# Fitting a minibinder to a HIRAN domain-containing protein

A surface that mixes exposed hydrophobic side chains with charged and polar groups poses a chemical problem: a binder must cover the greasy parts without stripping water from polar atoms that it cannot partner. The site considered here, on a HIRAN domain-containing protein from Novosphingobium, was such a surface, assembled from strands, helices and loops.

Target sequence: MPVILDRATRPGAAPINADLLPVPGGETRFLFLHGKGEFRHEIVRTSHYQPELKAIAGNGDALRRKHECIATLDLDEDHTNSRGDVTVTIDEVVIGYCPRTLTTQFREWLKRWHLSHAMVKCSAVIVTVVDRSGGNGPNYRVKIDIELPFRMTVE

Starting minibinder, 69 residues: GIKPTFDEFMELAAPYRAELKELVKNGGSMRELIAEVMKKLPEYDKANLAVFGPILYRAIKEEIAAEEQ

The two are predicted to dock like this:
Amino acid sequence: MPVILDRATRPGAAPINADLLPVPGGETRFLFLHGKGEFRHEIVRTSHYQPELKAIAGNGDALRRKHECIATLDLDEDHTNSRGDVTVTIDEVVIGYCPRTLTTQFREWLKRWHLSHAMVKCSAVIVTVVDRSGGNGPNYRVKIDIELPFRMTVE
Amino acid sequence: GIKPTFDEFMELAAPYRAELKELVKNGGSMRELIAEVMKKLPEYDKANLAVFGPILYRAIKEEIAAEEQ
């Protein structure tokens, strides 16, 4: 049986808070995973998303090598085409996946709380790496700032 | 100030978990569960409860479903 009554009728990555009680101010709320500013988790498979990362980060100051932003993590183990991958999006564009160790922690968290999925946000940085060899131009890497044990709030 | 975390909410709700679980077993809705949590935790931030309460409800529903297998 799903955590919510309509899980069987909503396959895939449904957001957690779609039917929440009204709150003062009427603002849309989201879940946020906090870190300590260490940005220690590197996103994998970003090599497949270099044009997207360039579009997000490449229009900034030419002297800056870091582009700080907010990433969205989709914690839906039933939705992905890969078994158990956590998809990372920036500006609504997929730019990679969480590393295996962080993915394992997310799945244990979902299982601990009997949840089928979650969608959360965190701080991220796109790091521009310029190779002296003159290869294919800048290479973009992505790191996210999430501490363990998870520190999650409503924002 | 520092916003209450999800773990802090779950710890505050833990003493009432069995009672909340019985409410859901007896057909209580998500809204009825949240209302009962508000009675038990009258000083808790209602905006946070609006987000974390549904997660608690889903966790309780999943726990009940696992027990019935």

The binder faced the target with its N-terminal loop, first helix and third helix. Each step tested replacements in the parent sequence, meaning the best design up to that point. All structures were modelled, and every verdict on binding is a prediction drawn from those models, not a measurement.

## Step 1. F52L and R58M

In the binder's third helix, F52 rested against target strand residues L31, T153 and V154, while R58 lay against target L115. With F52L and R58M together, predicted binding was weaker, and the parent sequence was kept. The variant could not be placed reliably on the target. Shrinking the aromatic side chain may have cost packing, but the two effects could not be separated.

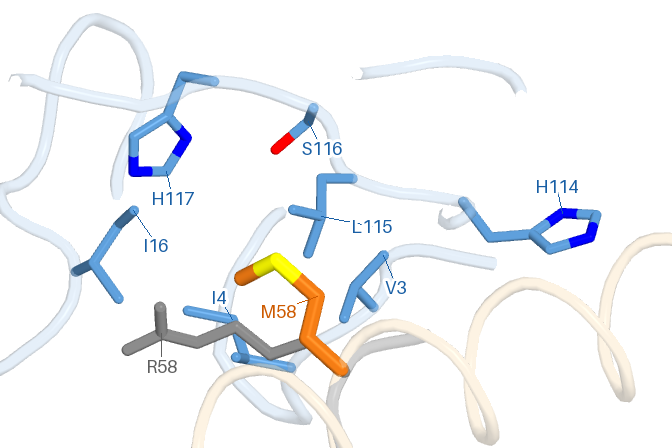
R58M, overlaid on the earlier design's pose near target I16, H114 and L115, with the old side chain gray, the new one orange and target residues blue. Here and below, any dashes link polar atoms that lie close in one sampled model; the text follows the consensus of the predictions, so the two can differ.

## Step 2. F6R and I55L

F6R altered a first-helix residue that contacted target W109, W113 and M152 and shared a backbone hydrogen bond with M152. I55L altered a third-helix residue that only grazed target L31 and L115. The pair underperformed in silico and was dropped. No dependable pose emerged, although putting a charged arginine among tryptophans and methionine was a plausible cause.

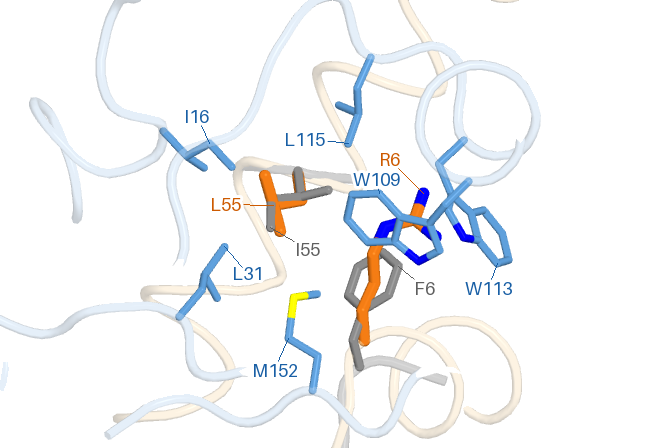
F6R and I55L, overlaid on the earlier design's pose, with target L31, W109, W113, L115 and M152.

## Step 3. A50K and F52W

Binder A50, which touched target L21, became lysine, and F52, on the target's strands, became tryptophan. The result was a predicted loss, so the starting design remained the parent sequence. The binder's position was uncertain. Either a charge beside leucine or an oversized ring could have been responsible.

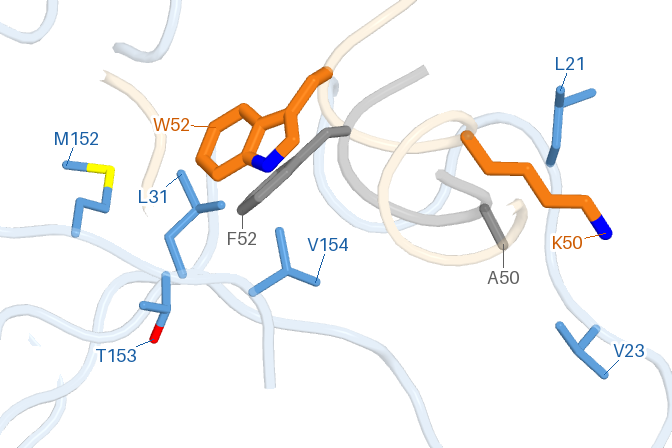
F52W and A50K, with target L21, L31, T153 and V154.

## Step 4. E62D

Toward the end of the third helix, binder E62 leaned on H114 in a target loop. E62D kept the negative charge and removed one methylene group. The modelled interaction became much stronger, and this variant became the parent sequence.

The binder shifted, and D62 formed a hydrogen bond to the backbone of target S116. The shorter side chain probably presented its carboxylate at a better distance from the loop, with less flexibility to lose on binding.

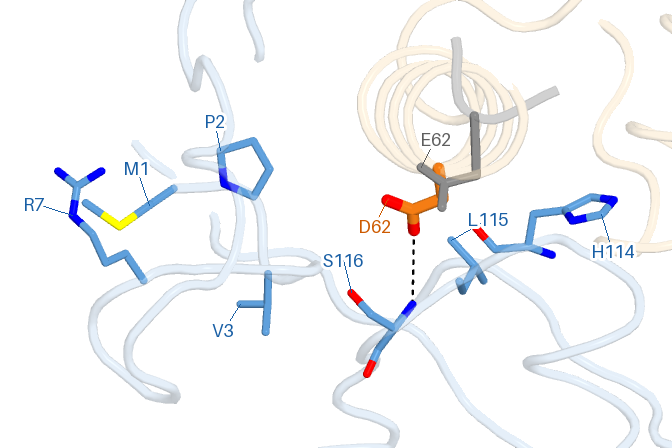
E62D, with target H114, L115 and S116.

## Step 5. R58L

Binder R58, still against target L115, was replaced by leucine. Predicted binding was essentially unchanged, and arginine stayed.

In an adjusted pose, L58 met target H114, binder T5 reached target R151, and binder I55 and A59 met target W113. However, the hydrogen bond from D62 to target S116 disappeared, as did the contact of binder E63 with H114. Gains and losses appeared to cancel.

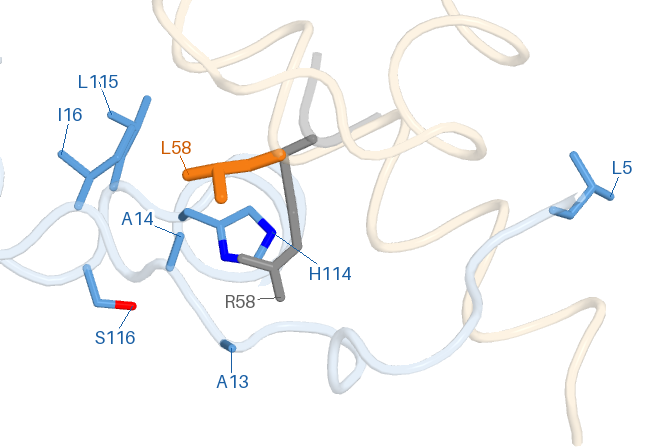
R58L, with target I16, H114, L115 and S116.

## Step 6. A59D

A59D put an acid in place of a third-helix alanine that touched target H114. The variant performed about as well as the parent sequence in silico and was not adopted.

D59 formed a salt bridge with target R112 and lay against W113. As the binder moved, its T5, I55 and R58 gained contacts with target R151, W113 and H114, respectively. Meanwhile, binder F6 left target W109, D62 lost its bond to S116, and E63 left H114. These losses may have offset the new charge pair.

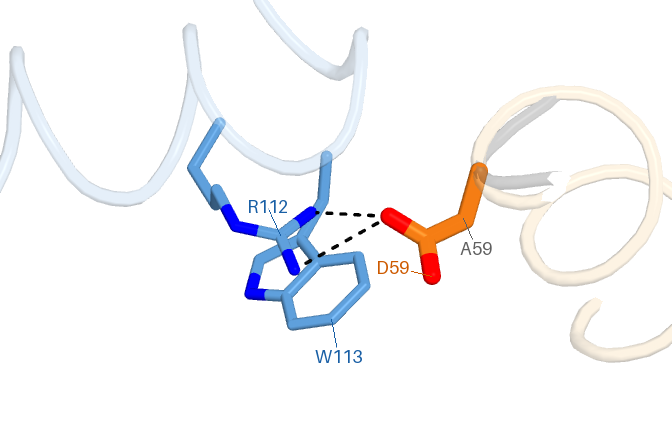
A59D beside target R112 and W113, with the old binder overlaid on the new pose.

## Step 7. L49F

Binder L49, in the third helix, made only glancing contact with target L21. Replacing it with phenylalanine produced a large predicted loss, and leucine was retained. Without a trustworthy pose, the contacts offered no explanation. The larger ring might have disturbed the binder's own packing.

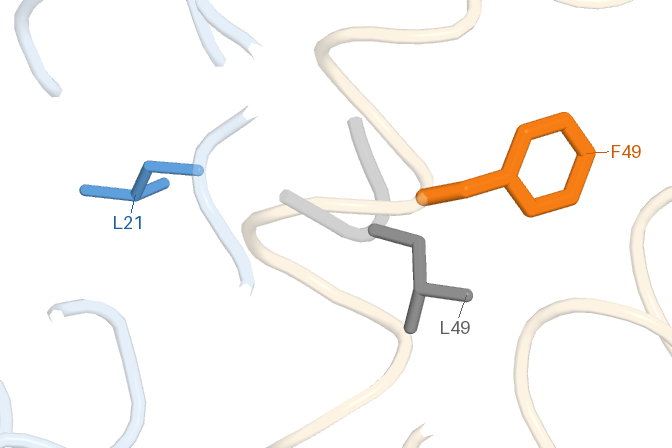
L49F, with target L21.

## Step 8. A50L and E63Q

A50L enlarged the binder residue next to target L21, while E63Q neutralized one that touched target H114. Together they were predicted to diminish binding greatly, and neither was kept. The model gave no reliable arrangement of the complex. Crowding at position 50 would also fit step 3, but each of these variants carried a second replacement.

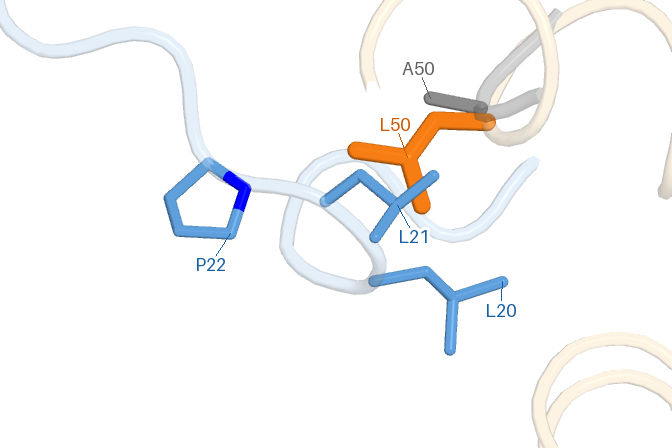
A50L, overlaid on the earlier design's pose, with target L20, L21 and P22.

## Step 9. N48S

Binder N48, early in the third helix, rested on target V154. With serine there, predicted binding was weaker, and the parent sequence stood. S48 scarcely reached V154, and the binder adopted a different pose. Shortening the side chain may have removed a support that this parent's arrangement needed.

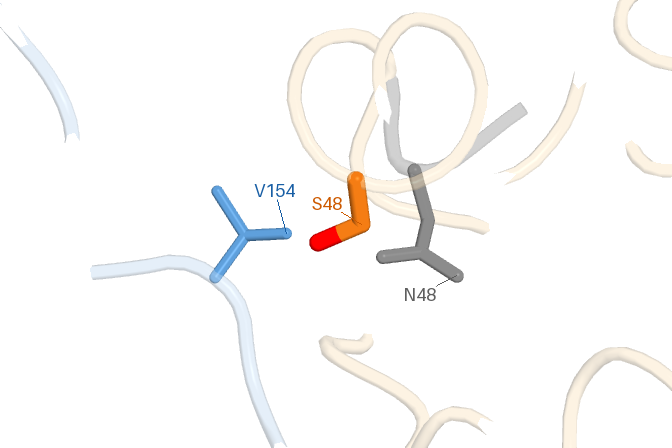
N48S, with target V154.

## Step 10. A59L

Binder A59, in contact with target H114, was next replaced by leucine. This variant underperformed badly in silico and was discarded. Its placement on the target was unresolved. Since the similarly sized aspartate had been tolerated, the trouble probably lay in leucine's shape or nonpolar character more than in length alone.

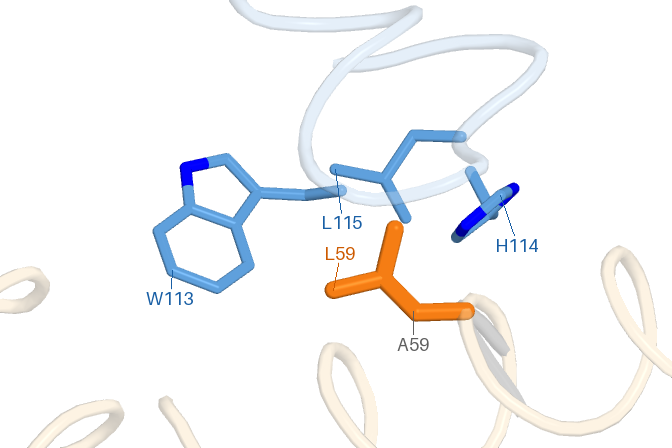
A59L, overlaid on the earlier design's pose, with target W113, H114 and L115.

## Step 11. N48S and A59D

This step combined N48S and A59D, at binder positions that touched target V154 and H114, respectively. The pair outperformed the parent sequence in silico, and both were carried forward alongside D62.

D59 again paired with target R112 and lay against W113, while S48 only brushed V154. Binder T5, I55 and R58 gained the contacts seen in step 6, and D62 and E63 lost the same ones as before. Alone, N48S had been unfavorable and A59D neutral, so the benefit belonged to the combination. Perhaps the smaller serine let the helix settle into the position that the salt bridge favored.

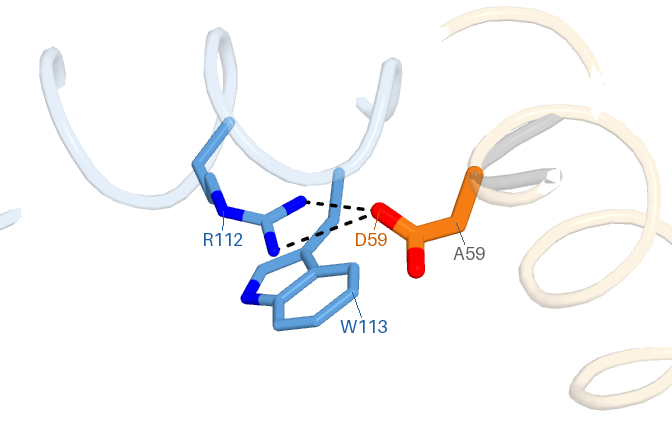
A59D in the double replacement, near target R112 and W113, with the old binder overlaid on the new pose.

## Step 12. P54V and I55Q

Binder P54, which had no consistent target partner, became valine, and I55, which contacted target W113 and L115, became glutamine. The modelled interaction was about as strong as before, and neither replacement was retained.

Q55 kept both neighbors. With a shift in pose, binder S48 reached target V154, F52 reached M152, and K3 traded its contact with T153 for a salt bridge to E155. Glutamine's methylene groups may have supplied some of the packing that isoleucine had provided.

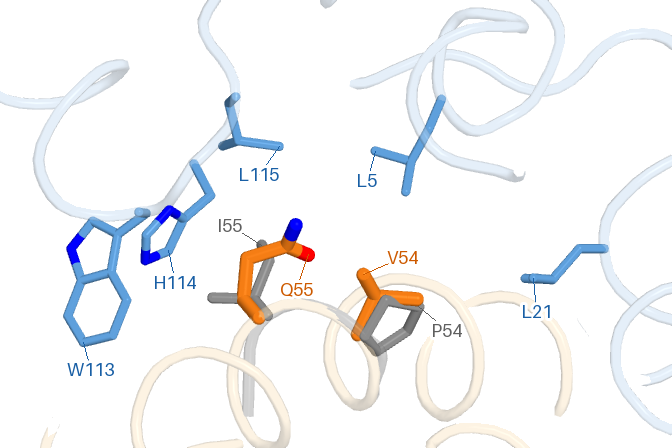
I55Q and P54V near target L21, W113 and L115, with the old binder overlaid on the new pose.

## Step 13. R58L

R58L was tested again, now in a parent sequence whose R58 lay against target H114 instead of L115. This time it gave a predicted gain and was carried forward.

The pose adjusted, and L58 touched both H114 and I16 of the target. The hydrophobic contact with I16, absent in step 5, was a likely source of the gain. The replacements at positions 48 and 59 had apparently brought it within leucine's reach.

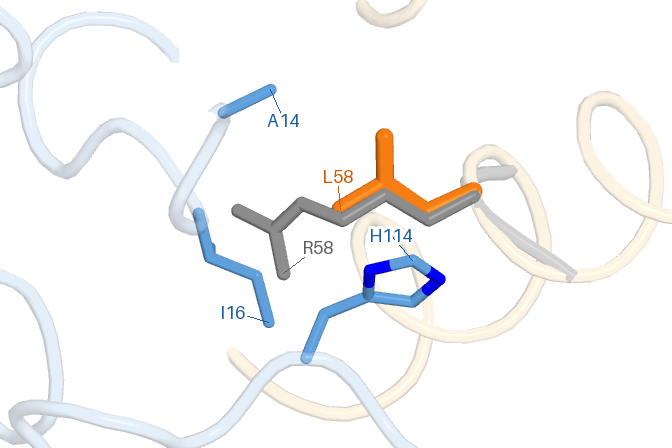
R58L near target A14, I16 and H114, with the old binder overlaid on the new pose.

## Step 14. D59E

D59E lengthened the binder acid that paired with target R112 and rested on W113. The modelled interaction weakened, so aspartate stayed.

E59 preserved both contacts, but the binder moved. Its K3 left target T153, M10 left W113, and D62 lost a hydrogen bond that it had by then formed with H114. Accommodating a longer side chain in the same salt bridge probably displaced the rest of the interface.

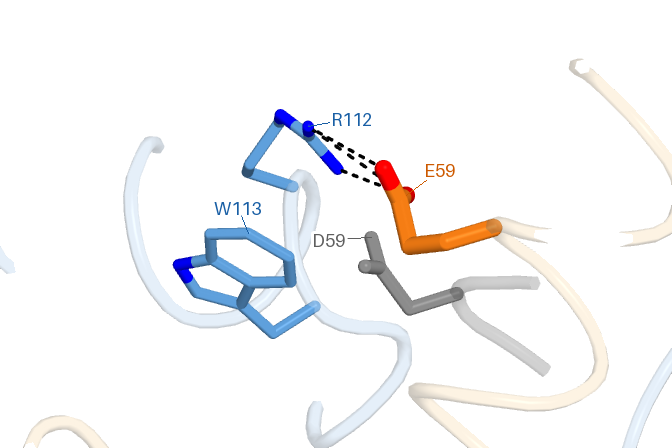
D59E, with target R112 and W113.

## Step 15. F52D

Binder F52, which now covered target T153 and V154, was replaced by aspartate. Predicted binding was far weaker, and the variant was rejected. In the shifted pose, D52 hardly reached target M152 and V154, although binder V51 gained contact with L31. A small carboxylate presumably could not cover the strand as the ring had, and would be costly to withdraw from water.

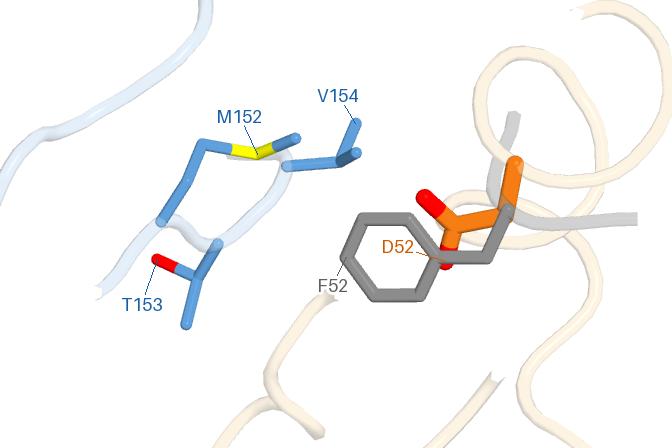
F52D, with target M152, T153 and V154.

## Step 16. P4L

In the binder's N-terminal loop, P4 only skimmed target M152 and T153. Leucine there was predicted to diminish binding, and proline was kept. L4 made equally marginal contacts, but the pose moved and binder K3 lost contact with T153. Proline's rigid backbone may have held the neighboring residues in place.

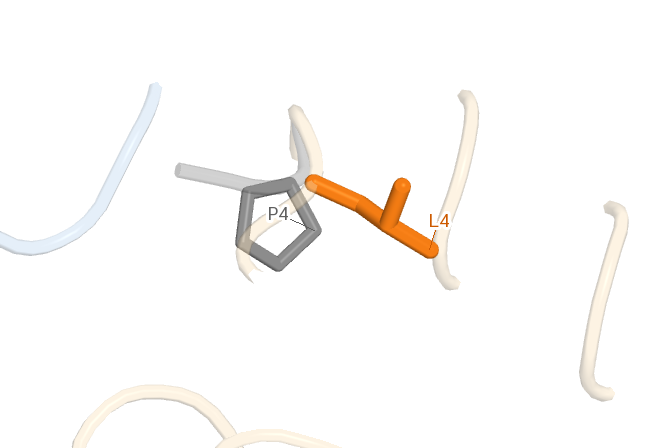
P4L, with no target residue near enough to be drawn.

## Step 17. V51Y

Binder V51, which touched target V154, was enlarged to tyrosine. There was no clear predicted gain or loss, and valine remained.

Y51 contacted target P15, R29, L31 and V154 and formed a hydrogen bond to the R29 backbone. A shift also brought binder A47 against R29. The added contacts did not explain the flat result, though the cost of desolvating and immobilizing tyrosine might have balanced them.

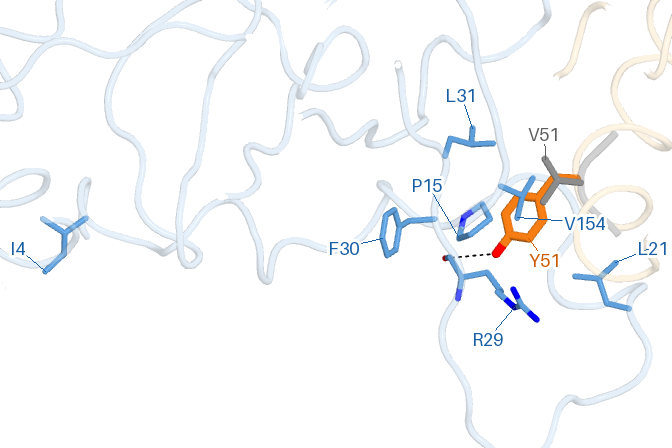
V51Y, with target P15, R29, L31 and V154.

## Step 18. P54I

Binder P54, by now resting on target I16, was replaced by isoleucine. Predicted binding stayed about level, and the parent sequence was retained.

I54 contacted target L21 instead. As the pose shifted, binder I34 met target P22, A47 met R29, and K3 exchanged T153 for a salt bridge with E155. One hydrophobic contact seemed to have been traded for another of similar value.

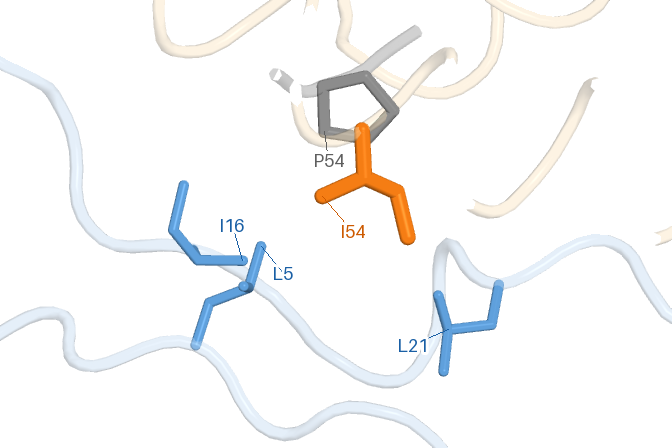
P54I, with target L5, I16 and L21.

## The resulting design

The best design was the variant from step 13, carrying N48S, R58L, A59D and E62D. It far outperformed the starting design in silico, and its interface was modelled with confidence.

Final sequence: GIKPTFDEFMELAAPYRAELKELVKNGGSMRELIAEVMKKLPEYDKASLAVFGPILYLDIKDEIAAEEQ

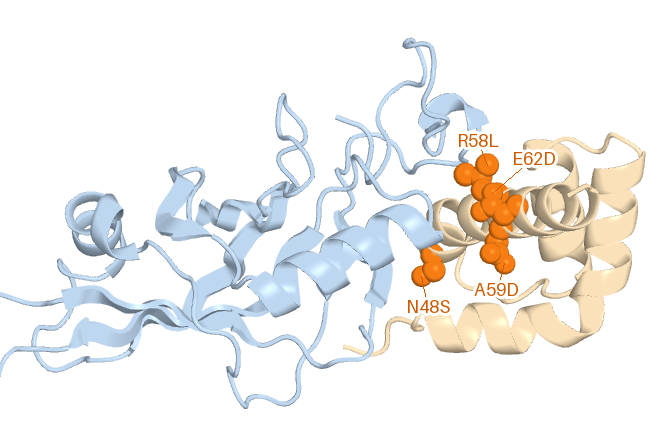
The whole final complex, with the target pale blue, the binder pale orange and side chains that differ from the start shown as orange spheres.

## What this target wants from a binder

The predictions favored hydrophobic coverage of the target's strand and nearby tryptophan. Binder F52 covered target T153 and V154, with V51 alongside. Binder F6, M10 and I55 gathered around target W113, and F6 also made a backbone hydrogen bond with M152. A small A50 sat against target L21.

Farther along the third helix, the predictions favored short acids over long ones: D59 paired with target R112, and D62 hydrogen-bonded to the loop bearing H114. Context mattered, since D59 helped only together with S48, and L58, against target I16 and H114, helped only once both were present.

The models argued against aspartate at binder position 52, leucine or glutamate at 59, phenylalanine at 49 and leucine in place of P4. Arginine at 6, larger residues at 50, and leucine or tryptophan at 52 were also suspect, although tested only in pairs. Positions 51, 54 and 55 tolerated the replacements tried, but extra contacts alone did not ensure stronger predicted binding.